Client: The target is 3-dehydroquinate dehydratase from Lactobacillaceae, with this sequence: MTTKAVKLGRTELGVGRPKIAVPITGHTQEDIIAQAEKIYPEQPDIVEWRIDFFDDVTSKGLLKNAAVSLRTALKDIPILTTFRTKGEGGETLLSDQEYFDICRNILEFNQTDALDVELYHDTESVKSIVSEASEAGVVTIMSNHDFDKTPEQDDMVDRLVQMEKLGADVAKIAVMPHSTDDVLKLMSATNQAQNTLSTPVITMSMGDLGKVTRLSGEVFGSTVTFATVGAASAPGQIPLTNLRQELDDLKLN

The starting nanobody, numbered sequentially rather than by an antibody scheme, is: QVQLQESGGGLVQAGGSLRLSCAASGISISFKEVAWYRQTPGKQRERIAIITTGGKINYVDSVKGRFTISRDDAKNTMYLQMNSLIPEDTAVYYCNLVLMFDSATLHFWGRGTQVTVSS

Consultant: Every structure and outcome here is a computed prediction, not a measurement.

Client: What happens with valine in place of the binder's Phe31 and isoleucine in place of Thr105?

Consultant: The pair is predicted to bind worse, and the starting design remains the incumbent. Phe31, in CDR1, rests on the target's Gly230 and Ala231. Thr105, in CDR3, hydrogen-bonds to the target's Arg50, touches Phe53 and Glu91, and pairs backbones with Gly89. Isoleucine lacks its hydroxyl, but the variant has no reliable placement, so neither mutation can be singled out.

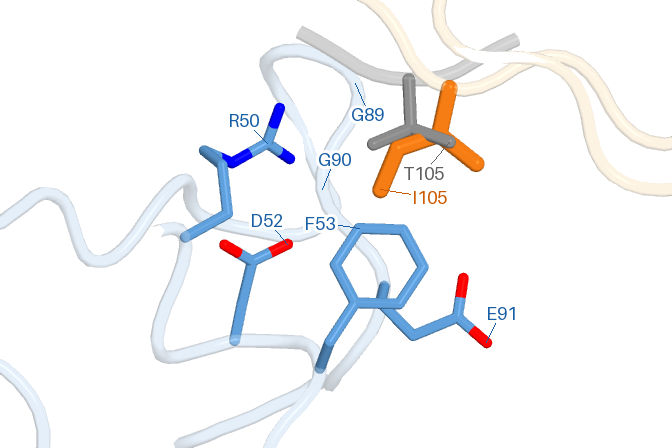
Isoleucine in place of Thr105 near the target's Arg50, Phe53, Gly89 and Glu91, with the old side chain gray, the new one orange and target residues blue. These views use one predicted model apiece and draw its polar contacts as dashes; the text follows the consensus of the predictions, so the two can differ.

Client: And glutamine in place of Ser28, with methionine in place of Ser103?

Consultant: Predicted binding is about level, so neither is kept. Position 28, in CDR1, loses a backbone hydrogen bond to the target's Ser233. In CDR3, Ser103 hydrogen-bonds to the target's Glu48, Lys172, Arg50 and Arg84, whereas methionine lies against His145, Lys172, Ala174, Met204 and Phe226. Packing may compensate for the lost polar bonds.

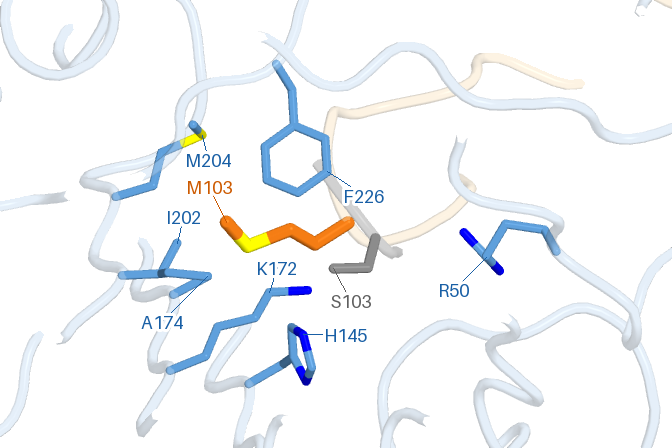
Methionine in place of Ser103, among the target's His145, Lys172, Met204 and Phe226.

Client: What about aspartate in place of Ser28, alone?

Consultant: It is predicted to bind much the same, and the incumbent stands. The bond to the target's Ser233 disappears again with nothing lasting to replace it, suggesting it contributes little.

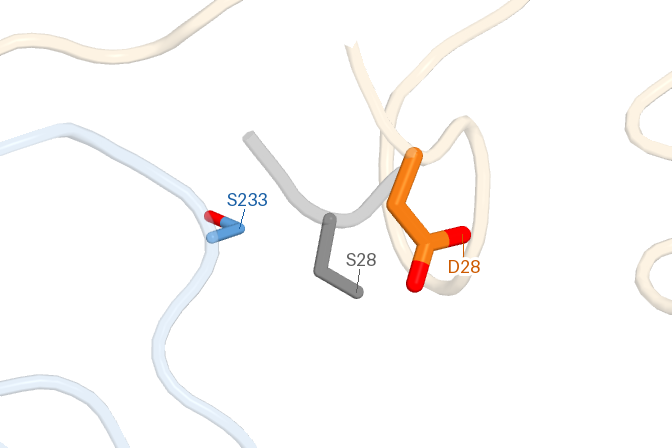
Aspartate in place of Ser28, beside the target's Ser233.

Client: Suppose we put leucine in place of Ser28, asparagine in place of Phe31, tryptophan in place of Glu33 and asparagine in place of Asp102?

Consultant: That version is predicted to bind worse and is dropped. Glu33, in CDR1, hydrogen-bonds to the target's His27, and Asp102, in CDR3, forms a salt bridge with the target's Arg214. Removing those carboxylates could be costly, but with four mutations and no dependable pose, the cause stays open.

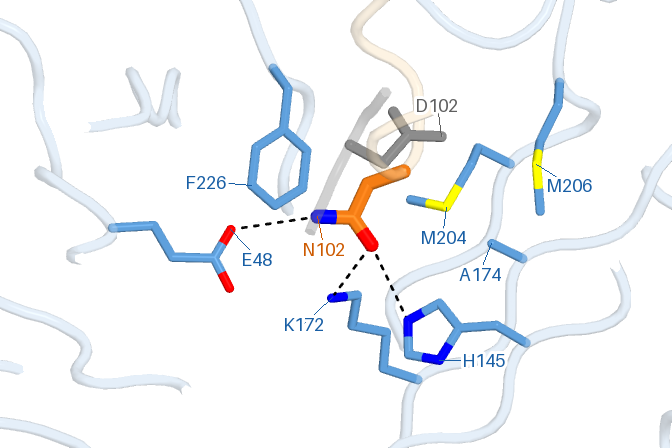
Asparagine in place of Asp102, with the target's Lys172, Met204 and Met206.

Client: How does arginine in place of Ala104 fare?

Consultant: It is predicted to bind better and becomes the incumbent. Alanine at this CDR3 position touches only the target's Phe147, while arginine also reaches Gly89, so its length probably helps. The binder's Phe101 shifts too, leaving the target's Met206 for Arg214, Gly236 and Gln237. The gain comes even though the binder's Thr53 loses a hydrogen bond to the target's Gln35.

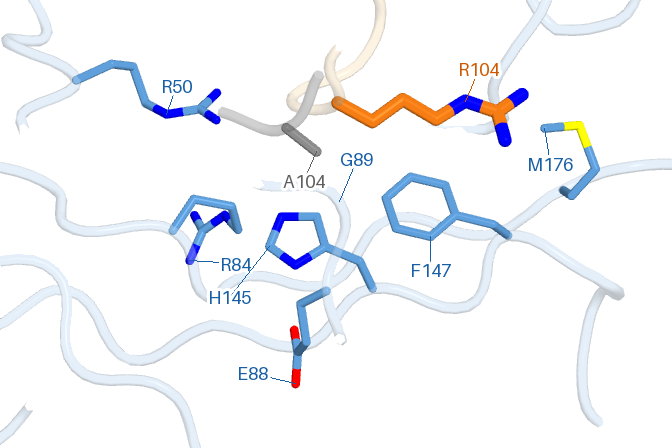
Arginine in place of Ala104, near the target's Gly89 and Phe147.

Client: What do isoleucine in place of Phe31 and aspartate in place of His107 do?

Consultant: Predicted binding is far worse, so both are discarded. Phe31 now only grazes the target's Ala231, while His107, in CDR3, hydrogen-bonds to the target's Glu91. Aspartate would set one negative charge against another. That repulsion is only an inference, since no convincing complex emerges and the mutations come together.

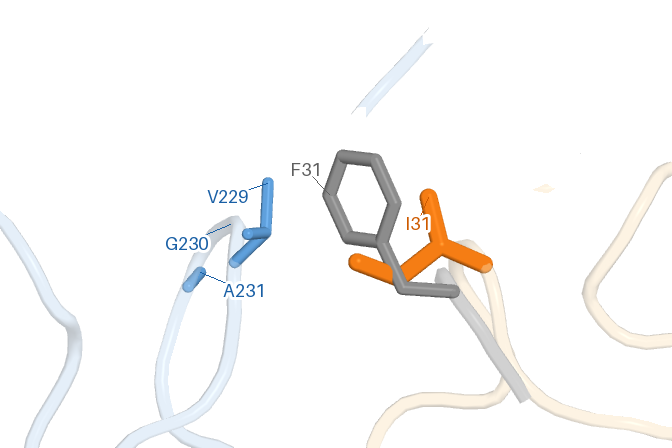
Isoleucine in place of Phe31, laid onto the earlier pose by the target's Val229, Gly230 and Ala231.

Client: And threonine in place of Ser103?

Consultant: There is no real change in predicted binding, and serine stays. Both residues bond to the target's Arg50 through their backbone, which an extra methyl group need not disturb. The binder's Phe101 slips off the target's Arg214 at no evident cost.

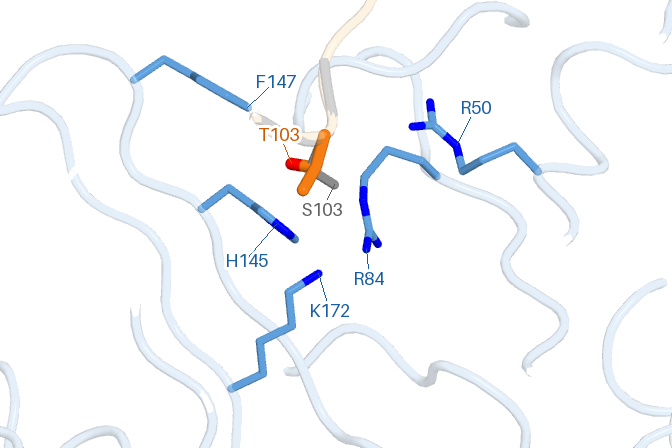
Threonine in place of Ser103, with the target's Arg50, Arg84 and His145.

Client: What about arginine in place of Asp102, plus serine in place of Thr105?

Consultant: The incumbent holds, because this pair is predicted to bind far worse. Asp102 touches the target's Met206, hydrogen-bonds to the Gly207 backbone and pairs with Arg214, so arginine would turn attraction into repulsion. That seems likelier to matter than trimming Thr105 beside the target's Phe53, though the variant has no trustworthy pose to confirm it.

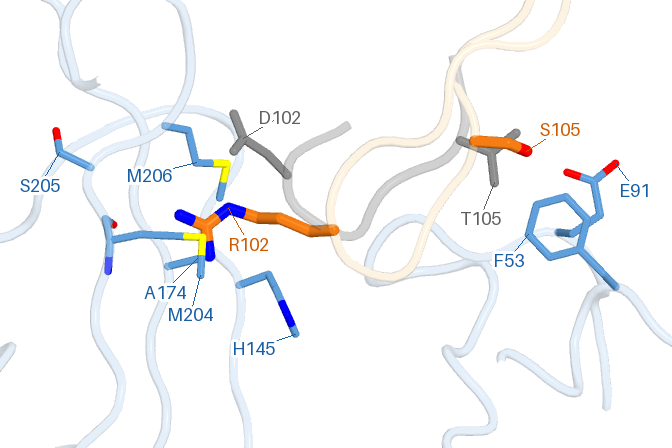
Arginine in place of Asp102 and serine in place of Thr105, laid onto the earlier pose near the target's Phe53, Glu91 and Met206.

Client: How about asparagine in place of Thr53 and leucine in place of Met100?

Consultant: Together they are predicted to bind better, and both enter the incumbent. In CDR2, Asn53 keeps threonine's contact with the target's Gln35, and its amide suits a new hydrogen bond to Thr25. In CDR3, Leu100 retains the target's Pro23 and Arg50 but gives up methionine's contacts with Thr25 and Phe53. Either mutation could be responsible.

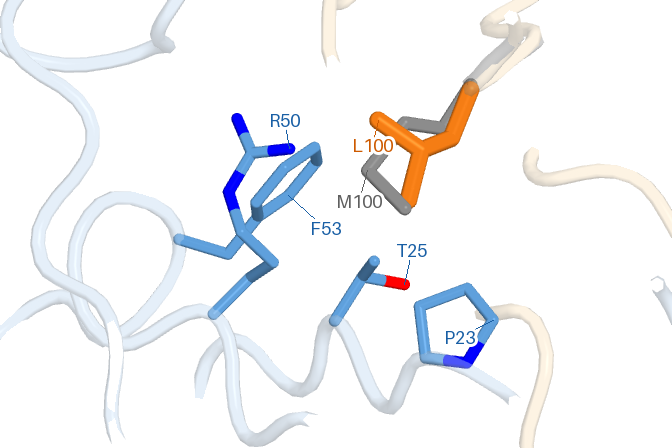
Leucine in place of Met100, by the target's Pro23, Thr25, Arg50 and Phe53.

Client: Now take arginine in place of Phe31, threonine in place of Ile50, tyrosine in place of Asn53 and tyrosine in place of Phe101.

Consultant: Binding is predicted to be worse, and none is retained. Arg31 just brushes the target, and Thr50, in CDR2, largely loses isoleucine's packing on the target's His27. Tyr53 trades the bond to the target's Thr25 for one to the Val229 backbone, while Tyr101 leaves Arg214 and bonds to the backbones of Asp208 and Pro235. The binder's Thr52 also loses its bond to the target's Asp31. The new hydrogen bonds apparently fail to offset the losses.

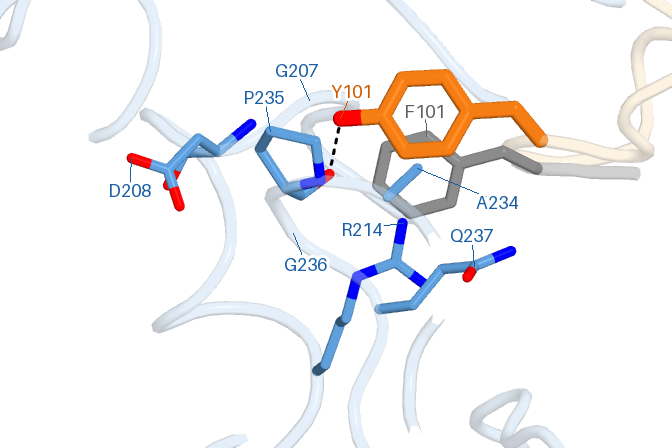
Tyrosine in place of Phe101, near the target's Asp208, Arg214, Pro235 and Gln237.

Client: What follows from methionine in place of Asn58 and alanine in place of Thr105?

Consultant: This step is predicted to bind better, giving a new incumbent. In CDR2, Met58 settles against the target's Thr28, which asparagine hardly reaches. Ala105 preserves the contact with the target's Phe53 and the backbone bond to Gly89, so threonine's hydroxyl looks dispensable. The added packing may explain the gain, which comes despite the binder's Asn53 losing its bond to the target's Thr25.

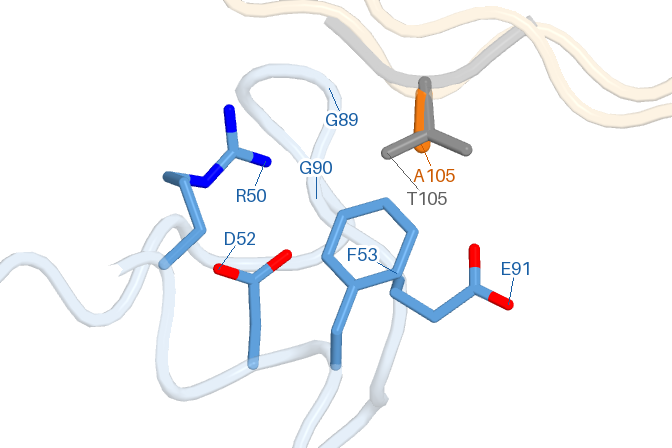
Alanine in place of Thr105, beside the target's Phe53, Gly89 and Glu91.

Client: And asparagine in place of Gly54, with glycine in place of Ser103?

Consultant: They are predicted to bind worse and are set aside. Gly54, in CDR2, makes a backbone hydrogen bond to the target's Asp31, which asparagine exchanges for contact with Gln35. Gly103 keeps the backbone bond to the target's Arg50 but loses serine's bonds to Arg84 and His145. Some CDR3 packing also goes, and this step cannot apportion the blame.

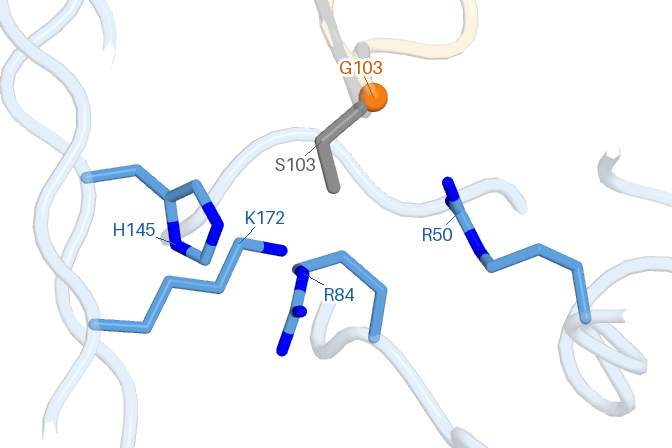
Glycine in place of Ser103, with the target's Arg50, Arg84 and His145.

Client: What about proline in place of Leu100 and serine in place of Arg104?

Consultant: The prediction is for far worse binding, leaving the incumbent unchanged. Leu100 sits against the target's Pro23, Arg50 and Phe53, with a backbone bond to Gln237. Proline constrains the loop and has no backbone NH to donate, while serine lacks arginine's reach toward the target's Gly89 and Phe147. Both could hurt, but there is no credible pose to inspect.

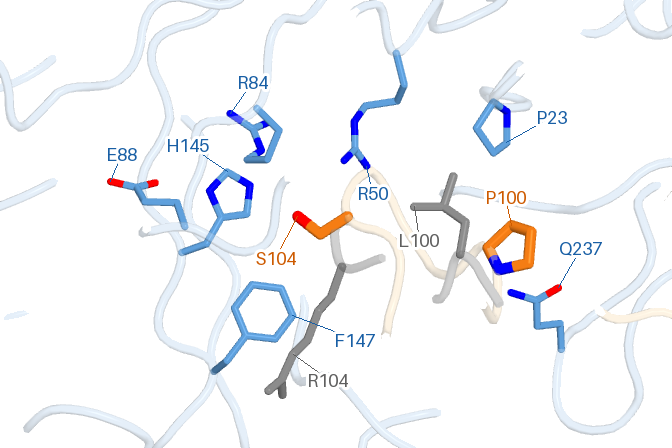
Proline in place of Leu100 and serine in place of Arg104, near the target's Pro23, Arg50, Phe147 and Gln237.

Client: How do serine in place of Gly55 and leucine in place of Phe101 compare?

Consultant: They are predicted to bind better and are carried forward. Gly55, in CDR2, scarcely meets the target's Lys38, whereas serine hydrogen-bonds to it, as does the backbone of the binder's Asn53. Leu101 gives up most of phenylalanine's packing, only skimming the target's Pro235 and Gln237. The bonds to Lys38 are a plausible source of the gain, and the aromatic ring seems unnecessary.

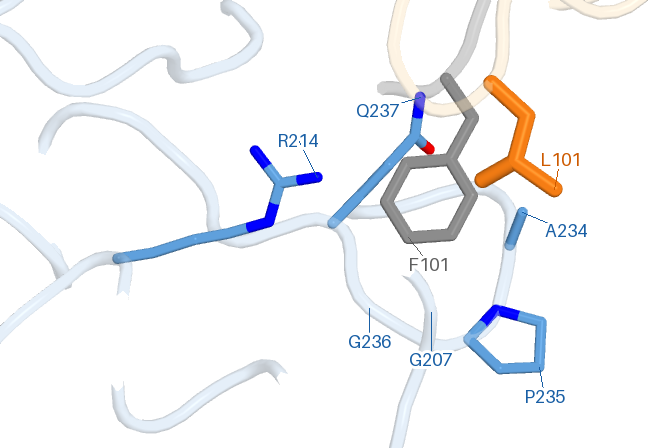
Leucine in place of Phe101, near the target's Arg214, Pro235 and Gln237.

Client: And methionine in place of Gly26, serine in place of Phe31, tryptophan in place of Leu99 and glycine in place of Ser103?

Consultant: This combination is predicted to bind better and takes over as incumbent. Trp99, in CDR3, keeps leucine's contact with the target's Ala234 and adds a hydrogen bond to Ser233, something leucine's side chain cannot do. It may drive the gain, although it is not isolated. Position 26, in CDR1, has no lasting contact before or after, and Ser31 only grazes the target's Ala231. Gly103 loses the bond to the target's Arg84 but holds Arg50. Since it also appears in a losing step, its effect may depend on the accompanying mutations.

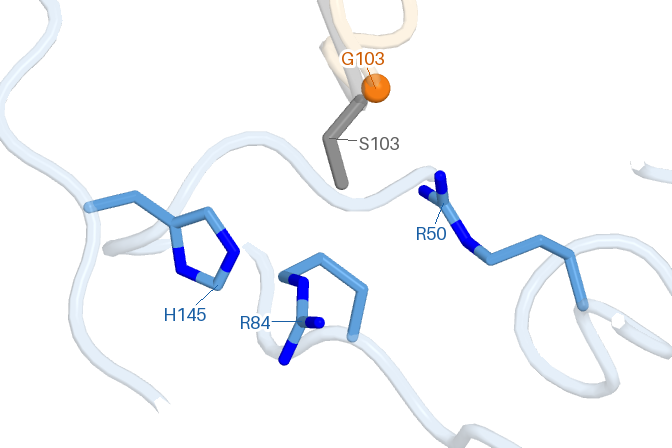
Glycine in place of Ser103, by the target's Arg50, Arg84 and His145.

Client: Which design comes out best overall?

Consultant: That one, which is predicted to bind far better than the start, with a confidently modelled interface: QVQLQESGGGLVQAGGSLRLSCAASMISISSKEVAWYRQTPGKQRERIAIITNGSKIMYVDSVKGRFTISRDDAKNTMYLQMNSLIPEDTAVYYCNLVWLLDGRALHFWGRGTQVTVSS

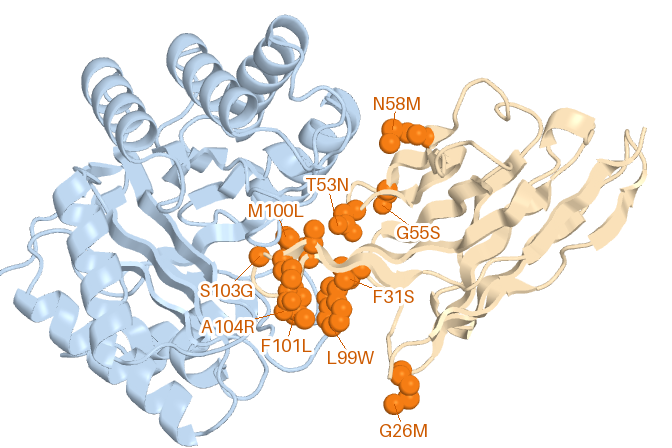
The whole final complex, target pale blue and binder pale orange, with side chains that differ from the start as orange spheres.

Client: So what does this target want from a binder?

Consultant: The predictions favor a CDR3 with an acid at 102 facing the target's Arg214, and a long side chain at 104 against Gly89 and Phe147. Arg104 is the only gain traced to a single mutation. Around these, they favor tryptophan at 99 by the target's Ser233, leucine at 100 on Pro23 and Phe53, alanine at 105, and histidine at 107 bonding to Glu91. Position 101 can be aliphatic, while 28 and 103 tolerate some variety.

Outside CDR3, the binder's Glu33 and Ile50 hold the target's His27, Thr52 and Gly54 bond to Asp31, Asn53 bonds to Thr25, and Met58 covers Thr28. The framework's Arg47 pairs with the target's Asp55. Serine is favored at 55, though its bond to the target's Lys38 does not persist in the final model.

The predictions argue against a positive charge at 102, an acid at 107, and proline at 100 with a shortened 104. Each comes from paired mutations, so these cautions rest partly on chemical inference.